Researcher: The target is a DUF1236 domain-containing protein from Nitrobacteraceae: MGADAKGDKSGSTVGSAPAGGVNLTTEQRTEIRQTVLTANAPRATNVNFAVSVGTVVPRSVHVVEVPQTIVRIHPQWRGYRYFVVNDEIVIVEPRTLKIVAVLDV

The starting binder is a nanobody, numbered sequentially along its chain: QVQLVESGGGLVQAGGSLRLSCAASGFTDNNYAVHWYRQAPGKEREWVAAINIRTGTTHYADSVKGRFTISRDNAKNTVYLQMNSLKPEDTAVYYCNVVPLYYSSGGGEYWGQGTQVTVSS

Computed backbone of the complex, before any changes:
């Protein structure tokens, strides 16, 4: 079960266009917190699965399309879905419901 | 090179406590989460708990909520799983798992080799 990965692929360019990764500035985190983590956010209060990249989210979790704030920062996620748990924004691929990112703001 | 070393497993009577440690080295930033999983003989691996290393935000499986506490010591690059009120059902090999917060962020997923926890009646 041991894993030892030293991926050159982990070298996604920091602060660049989202094709290689997601690096949020302080300003971007503040904007997302203020506009996405609202009372209307699709919050899950009790999850019994790993909230991590690669997990397929159960269909019972209410997910909605990512708002424009997130698409502007990371255009690759246009049409993706999200939900919130413990103020972490969980981005999921719309067809598979696979988690692609967990954003903390 | 990334290394994960679990420790703290052992034999304990039901109702007792153990603290597991996952010491992590070789990471260049805090853009990752640490999860604990467990696997009992003949069963599929089961997620237990998680902590976001940047923020300290935690998540727990229903089966351990209220009994287990995950925490971090960023100065020592170590994550702990405090396990209280242990039950025989908690008997398993416990693994720590490091995963990036972003699917395409480049950081890899890593697993430790596991530490055995045995809870006797």
């Amino acid at each position: 079960m041991g894993a030892d990965a030293k991926g050159d692929k982990s070298g996604s360019t920091v602060g660049s266009a989202p094709a290689g990764g997601v690096n949020l500035t302080t300003e971007q985190r503040t904007e997302i917190r203020q506009t996405v983590l609202t009372a209307n956010a699709p919050r899950a209060t009790n999850v019994n699965f790993a909230v991590s990249v690669g997990t397929v989210v159960p269909r019972s979790v209410h997910v909605v399309e990512v708002p424009q704030t997130i698409v502007r920062i990371h255009p690759q996620w246009r049409g993706y879905r999200y939900f919130v748990v413990n103020d972490e924004i969980v981005i999921v691929e719309p067809r598979t419901l696979k988690i692609v990112a967990v954003l903390d703001v | 090179q990334v290394q994960l070393v679990e420790s703290g497993g052992g034999l304990v009577q039901a109702g007792g406590s153990l603290r597991l440690s996952c010491a992590a080295s070789g990471f260049t930033d805090n853009n990752y989460a640490v999860h604990w999983y467990r696997q009992a003989p003949g069963k599929e691996r089961e997620w237990v708990a998680a902590i976001n290393i940047r923020t300290g935000t935690t998540h727990y499986a229903d089966s351990v909520k209220g009994r287990f506490t995950i925490s971090r010591d960023n100065a020592k690059n170590t994550v702990y799983l405090q396990m209280n009120s242990l039950k025989p059902e908690d008997t398993a090999v416990y693994y720590c798992n490091v995963v990036p917060l972003y699917y395409s962020s480049g950081g890899g997923e890593y697993w430790g080799q596991g530490t055995q926890v045995t809870v006797s009646s």

Where do they meet?

Modeller: Mainly along target strands and loops. The binder's CDR2 faces N86 and the acidic E88 and D104. Its CDR3 lies against hydrophobic V22, V53 and V100 to V102, and its framework W47 rests on target N48 to A50. All structures and binding changes here are computed, not measured.

Researcher: Does T57R in CDR2 make a stronger binder or a weaker one?

Modeller: Neither; predicted binding is about equal. Arginine packs against target E88 as threonine does, without forming a salt bridge, although the pose shifts. The starting design remains the current lead.

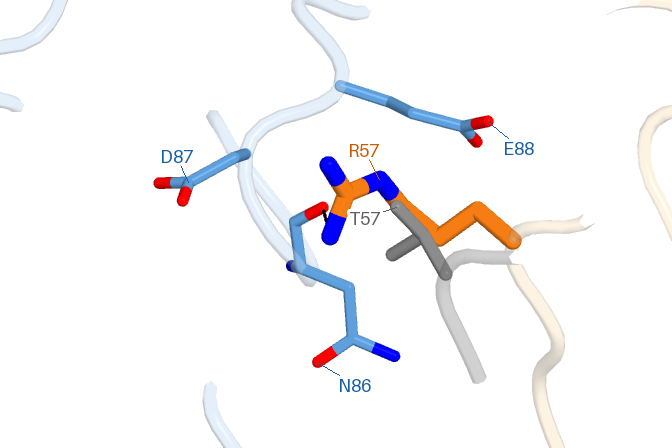
T57R near target N86, D87 and E88, with the old side chain gray, the new one orange and target residues blue. Each close-up shows one of several predicted models, with close polar atoms joined by dashes; only those that persist from model to model count as bonds in the text.

Researcher: True or false: H35N+Y102E+Y103H+G107V strengthens binding.

Modeller: False; predicted binding weakens, and no reliable pose emerges. In the current lead, CDR1's H35 touches target A50 and S52, the CDR3 tyrosines cover the hydrophobic patch, and G107 has no steady partner. Charge beside that patch may be costly, but no swap is isolated.

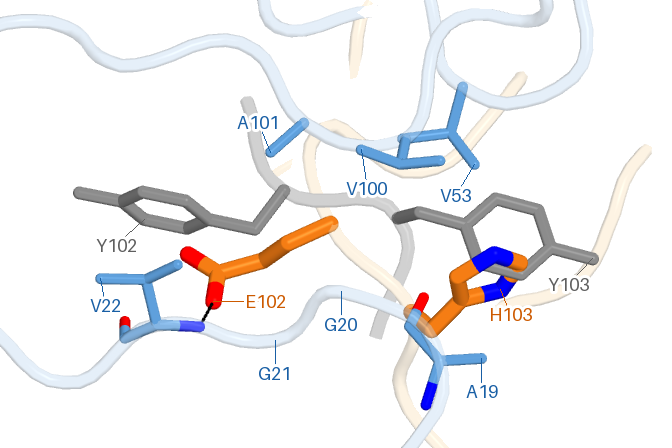
Y102E and Y103H near target V22, V53, V100 and A101.

Researcher: How would T57R+Y102Q+Y103N+S104N change engagement?

Modeller: It greatly strengthens predicted engagement and becomes the current lead. In a shifted pose, Q102 keeps tyrosine's packing on target V22 and A101 and hydrogen-bonds to V22's backbone. N103 gives up target V53 but pairs backbones with V100. N104 does likewise with target G20, where serine only grazes the loop, and R57 bonds to the backbone of target N86. T57R alone is neutral, so the CDR3 swaps probably matter, perhaps by fastening the loop to exposed backbone.

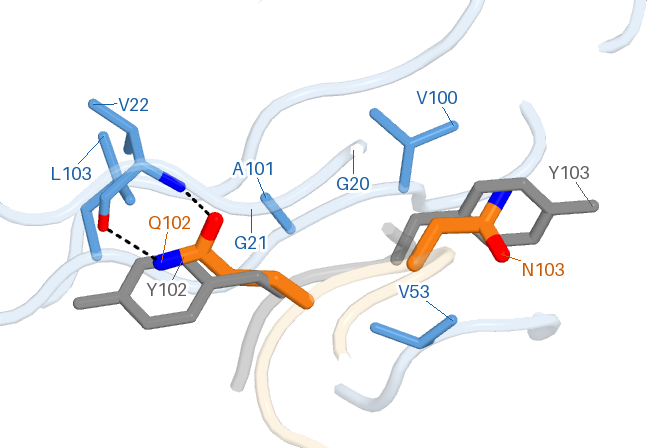
Y102Q and Y103N near target G21, V22, V100 and A101.

Researcher: Is R54E, in CDR2, stronger or weaker?

Modeller: Far weaker in the prediction, with no dependable pose. R54 sits near the like-charged target R29, but forms a salt bridge and a hydrogen bond with target D104. Glutamate might suit R29, yet it would set acid against acid at D104.

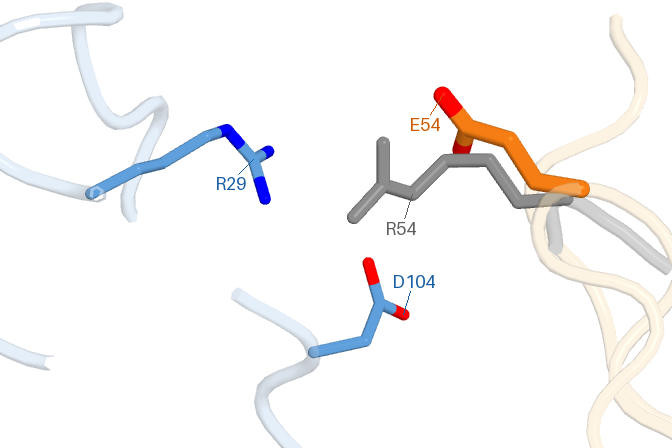
R54E overlaid on the earlier pose, beside target R29 and D104.

Researcher: True or false: V99P in CDR3 improves binding.

Modeller: False; computed binding is essentially unchanged, so the current lead stays. Proline packs on target S52 just as valine does. As the pose shifts, binder L101 gains a backbone bond to target G20 while binder H35 loses its packing, so gains and losses may cancel.

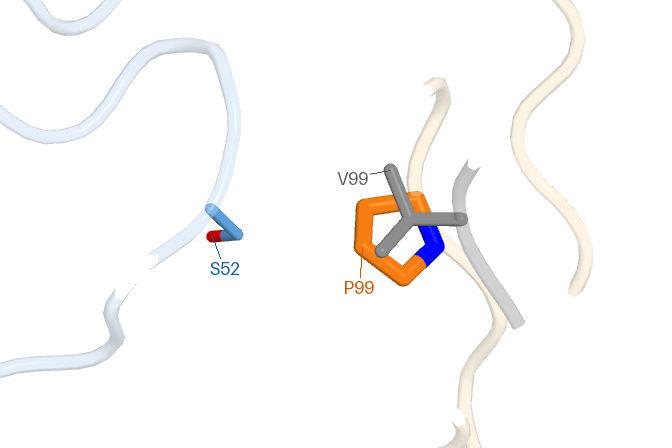
V99P beside target S52, with the old binder overlaid on the new pose.

Researcher: What does R54S do to engagement?

Modeller: It sharply weakens predicted engagement, leaving the pose uncertain. Serine removes the repulsion with target R29 without adding an acid, but cannot form the salt bridge to target D104. That suggests losing arginine is itself costly.

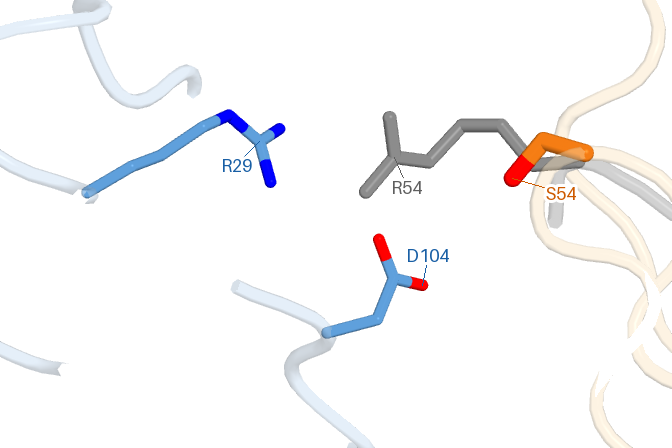
R54S overlaid on the earlier pose, beside target R29 and D104.

Researcher: Stronger or weaker with L101D, in CDR3?

Modeller: Much weaker, as modelled. Leucine pairs its backbone with target V102; aspartate loses that bond and merely brushes target R29. The pose shifts, and binder Q102 lets go of target V22. A charge that prefers water probably unsettles the loop on this hydrophobic surface.

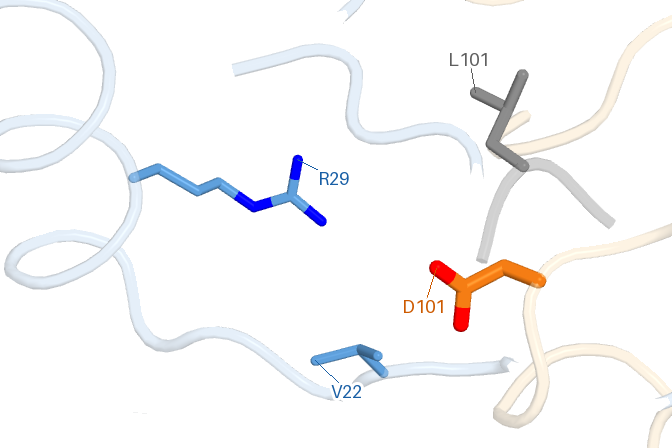
L101D near target V22 and R29, with the old binder overlaid on the new pose.

Researcher: True or false: N52R+R54Q+P100Y+L101K tightens binding.

Modeller: False; predicted binding falls steeply, in a different pose. R52 replaces asparagine's hydrogen bonds to target E88 and D104 with packing and a salt bridge to D104, but Q54 loses its own bridge. K101 loses the backbone pairing with target V102, and Y100 finds no steady partner. Supplying arginine elsewhere does not rescue this combination.

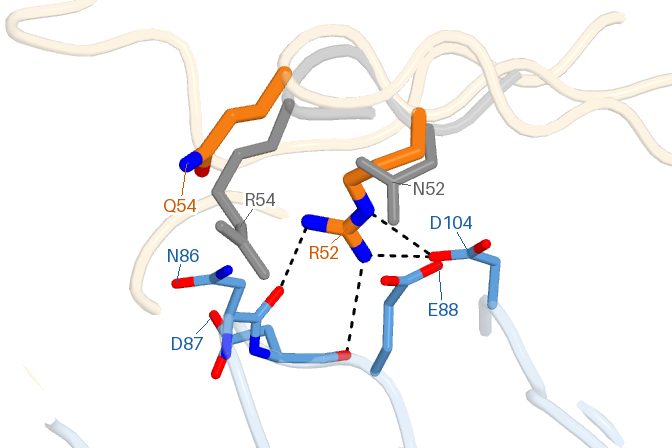
N52R and R54Q near target N86, D87, E88 and D104, with the old binder overlaid on the new pose.

Researcher: How does T55G in CDR2 affect engagement?

Modeller: It strengthens predicted engagement and becomes the current lead. Threonine packs on target D104, which glycine hardly reaches. Binder N52 and R54 lose hydrogen bonds to that aspartate, but R54 now packs against it, and binder R57 gains a salt bridge to target D87. Glycine's flexibility may let the loop settle better among the acids.

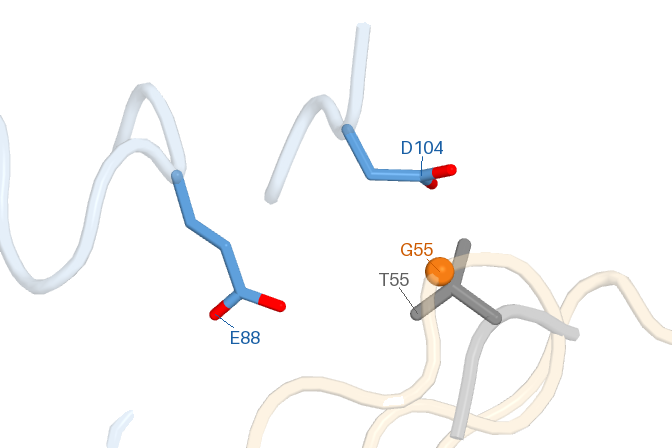
T55G near target E88 and D104.

Researcher: Is its neighbour in CDR2, T58Q, stronger or weaker?

Modeller: Weaker, by prediction. Either residue bonds to target N86 through its own backbone, so the longer side chain adds nothing there. The pose shifts, costing binder R54 its packing on target D104 and binder N103 its packing on target V100. The contacts do not explain why it moves.

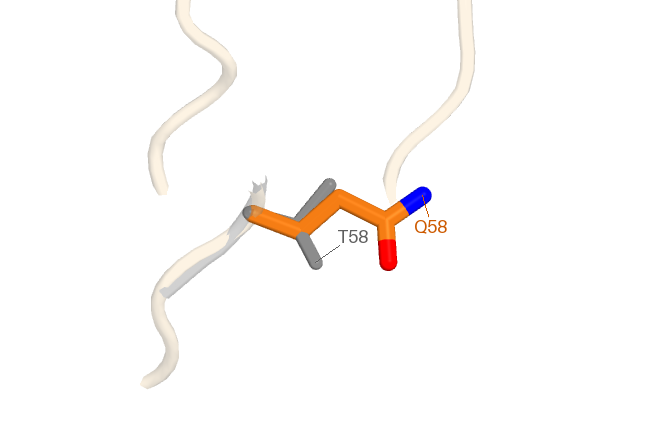
T58Q, with the old binder overlaid on the new pose.

Researcher: True or false: N52S+G55S+R57S+V99I strengthens binding.

Modeller: False; it is expected to bind far more weakly, and has no trustworthy pose. The swaps remove N52's amide, which bonds to target E88, and R57's charge, which pairs with target D87. G55 and V99 have only glancing contacts. Short serines plausibly cannot reach the acids, though the swaps cannot be separated.

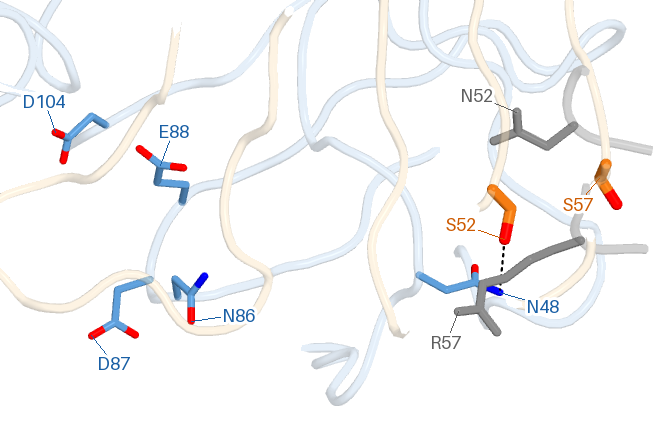
R57S and N52S near target N86, D87, E88 and D104.

Researcher: How would R54Y change engagement?

Modeller: Predicted engagement drops heavily, with no convincing pose. In the current lead, R54 packs on target D104. Tyrosine offers bulk but, like glutamate and serine, no positive charge, so the position seems to need a long cationic side chain.

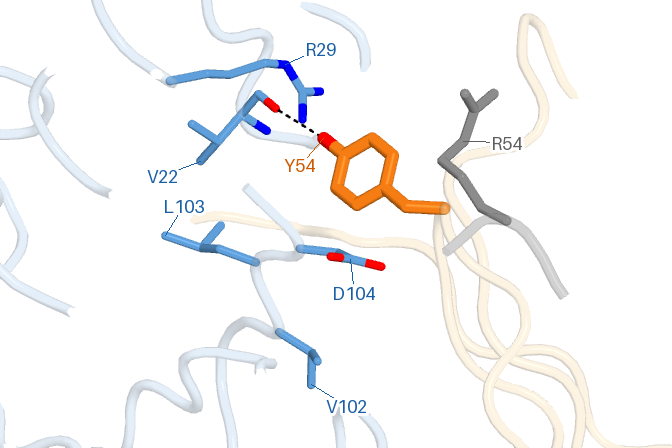
R54Y near target R29, V102 and D104.

Researcher: Does A33M in CDR1 bind more strongly or more weakly?

Modeller: More strongly, in the prediction, making it the current lead. Alanine has no steady contact, whereas methionine reaches target V102, probably burying hydrophobic surface. Nearby, binder H35 gains a hydrogen bond to target S52, binder N52 regains one to target D104, and binder H59 packs on target V51.

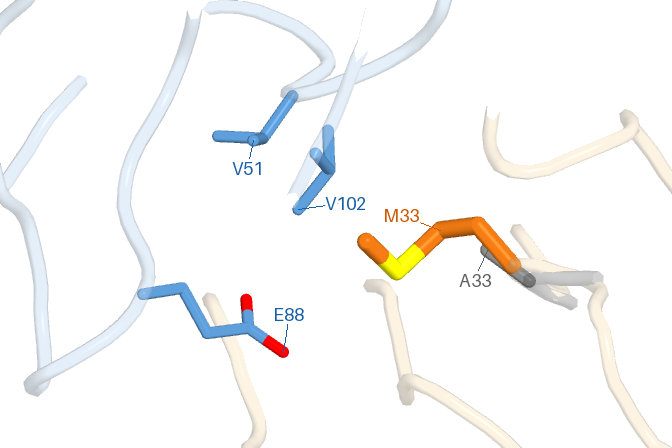
A33M near target V51, E88 and V102, with the old binder overlaid on the new pose.

Researcher: True or false: M33A+Q102Y+N103Y+N104D improves binding.

Modeller: False; modelled binding is far weaker, and the pose shifts. A33 loses target V102. The tyrosines pack on the hydrophobic patch, and Y103 keeps the backbone pairing with target V100, but Y102 lacks glutamine's bond to target V22. Aspartate at binder position 104 loses asparagine's packing on target A17 and P18. Aromatic packing apparently cannot offset the combined losses.

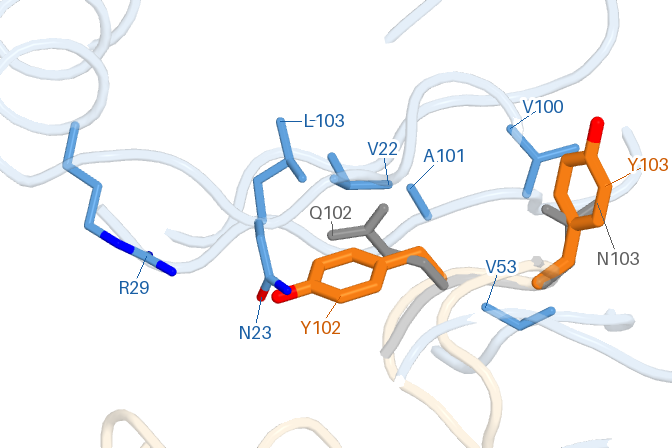
Q102Y and N103Y near target V22, V53, V100 and A101.

Researcher: What happens to engagement with F27Y+N30T+N52Q+G106D?

Modeller: It is predicted to weaken greatly, and the pose is unresolved. In the current lead, F27 pairs backbones with target G2, N30 and G106 skim the target's N-terminus, and N52 bonds to target E88 and D104. Glutamine may be too long for that spot, but the other swaps could also be responsible.

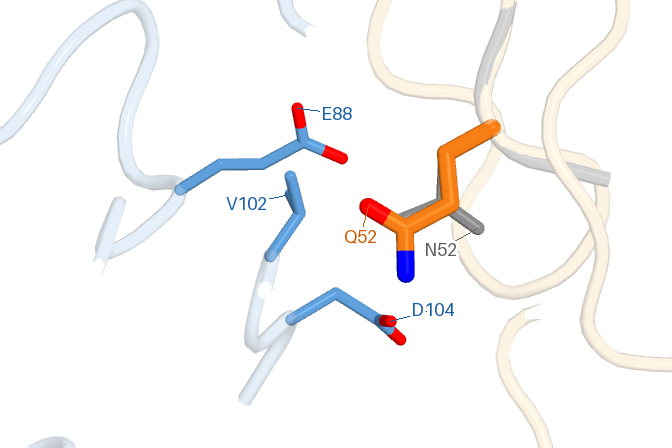
N52Q overlaid on the earlier pose, near target E88, V102 and D104.

Researcher: Stronger or weaker with P100D, in CDR3?

Modeller: Far weaker as computed, again without a reliable pose. Proline only grazes target V53, so lost contacts explain little. Its ring may hold CDR3 in shape, or aspartate may be unwelcome near the valines.

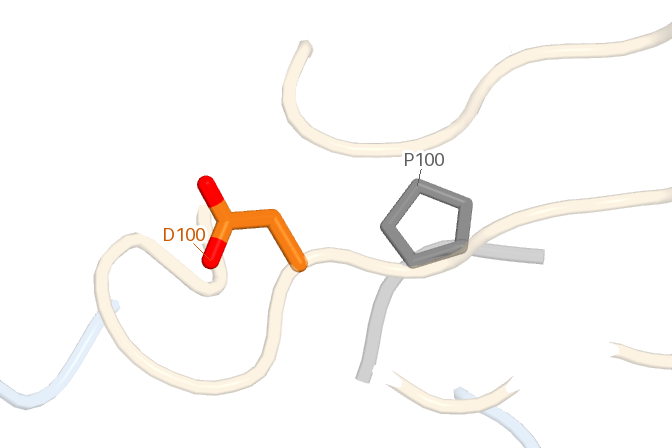
P100D in the binder.

Researcher: Which design comes out best overall?

Modeller: The one carrying A33M+T55G+T57R+Y102Q+Y103N+S104N, predicted to bind far better than the start, with a confidently modelled interface: QVQLVESGGGLVQAGGSLRLSCAASGFTDNNYMVHWYRQAPGKEREWVAAINIRGGRTHYADSVKGRFTISRDNAKNTVYLQMNSLKPEDTAVYYCNVVPLQNNSGGGEYWGQGTQVTVSS

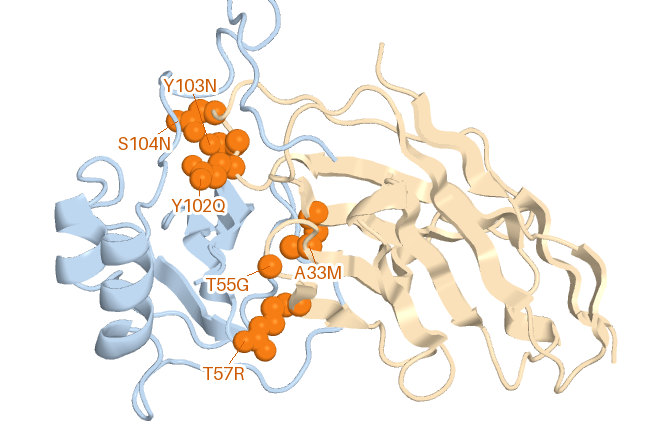
The final complex, with the target pale blue, the binder pale orange and the changed side chains as orange spheres.

Researcher: So what does this target want from a binder?

Modeller: The predictions favor a CDR2 that complements target D87, E88 and D104: arginine at 54 above all, glycine at 55, and threonine over glutamine at 58. N52 and R57 contact those acids too, though neither is shown to help on its own.

Against the hydrophobic strand around target V102, they favor methionine at binder position 33 and keeping P100 and L101. Binder positions 102 to 104 do best with amide side chains, supported as a group, in a loop that hydrogen-bonds to the backbone of target V22 and V100. Binder H35, W47 and H59 cover target N48 to S52.

Avoid replacing binder R54, even with target R29 so close, and avoid aspartate at binder positions 100 and 101.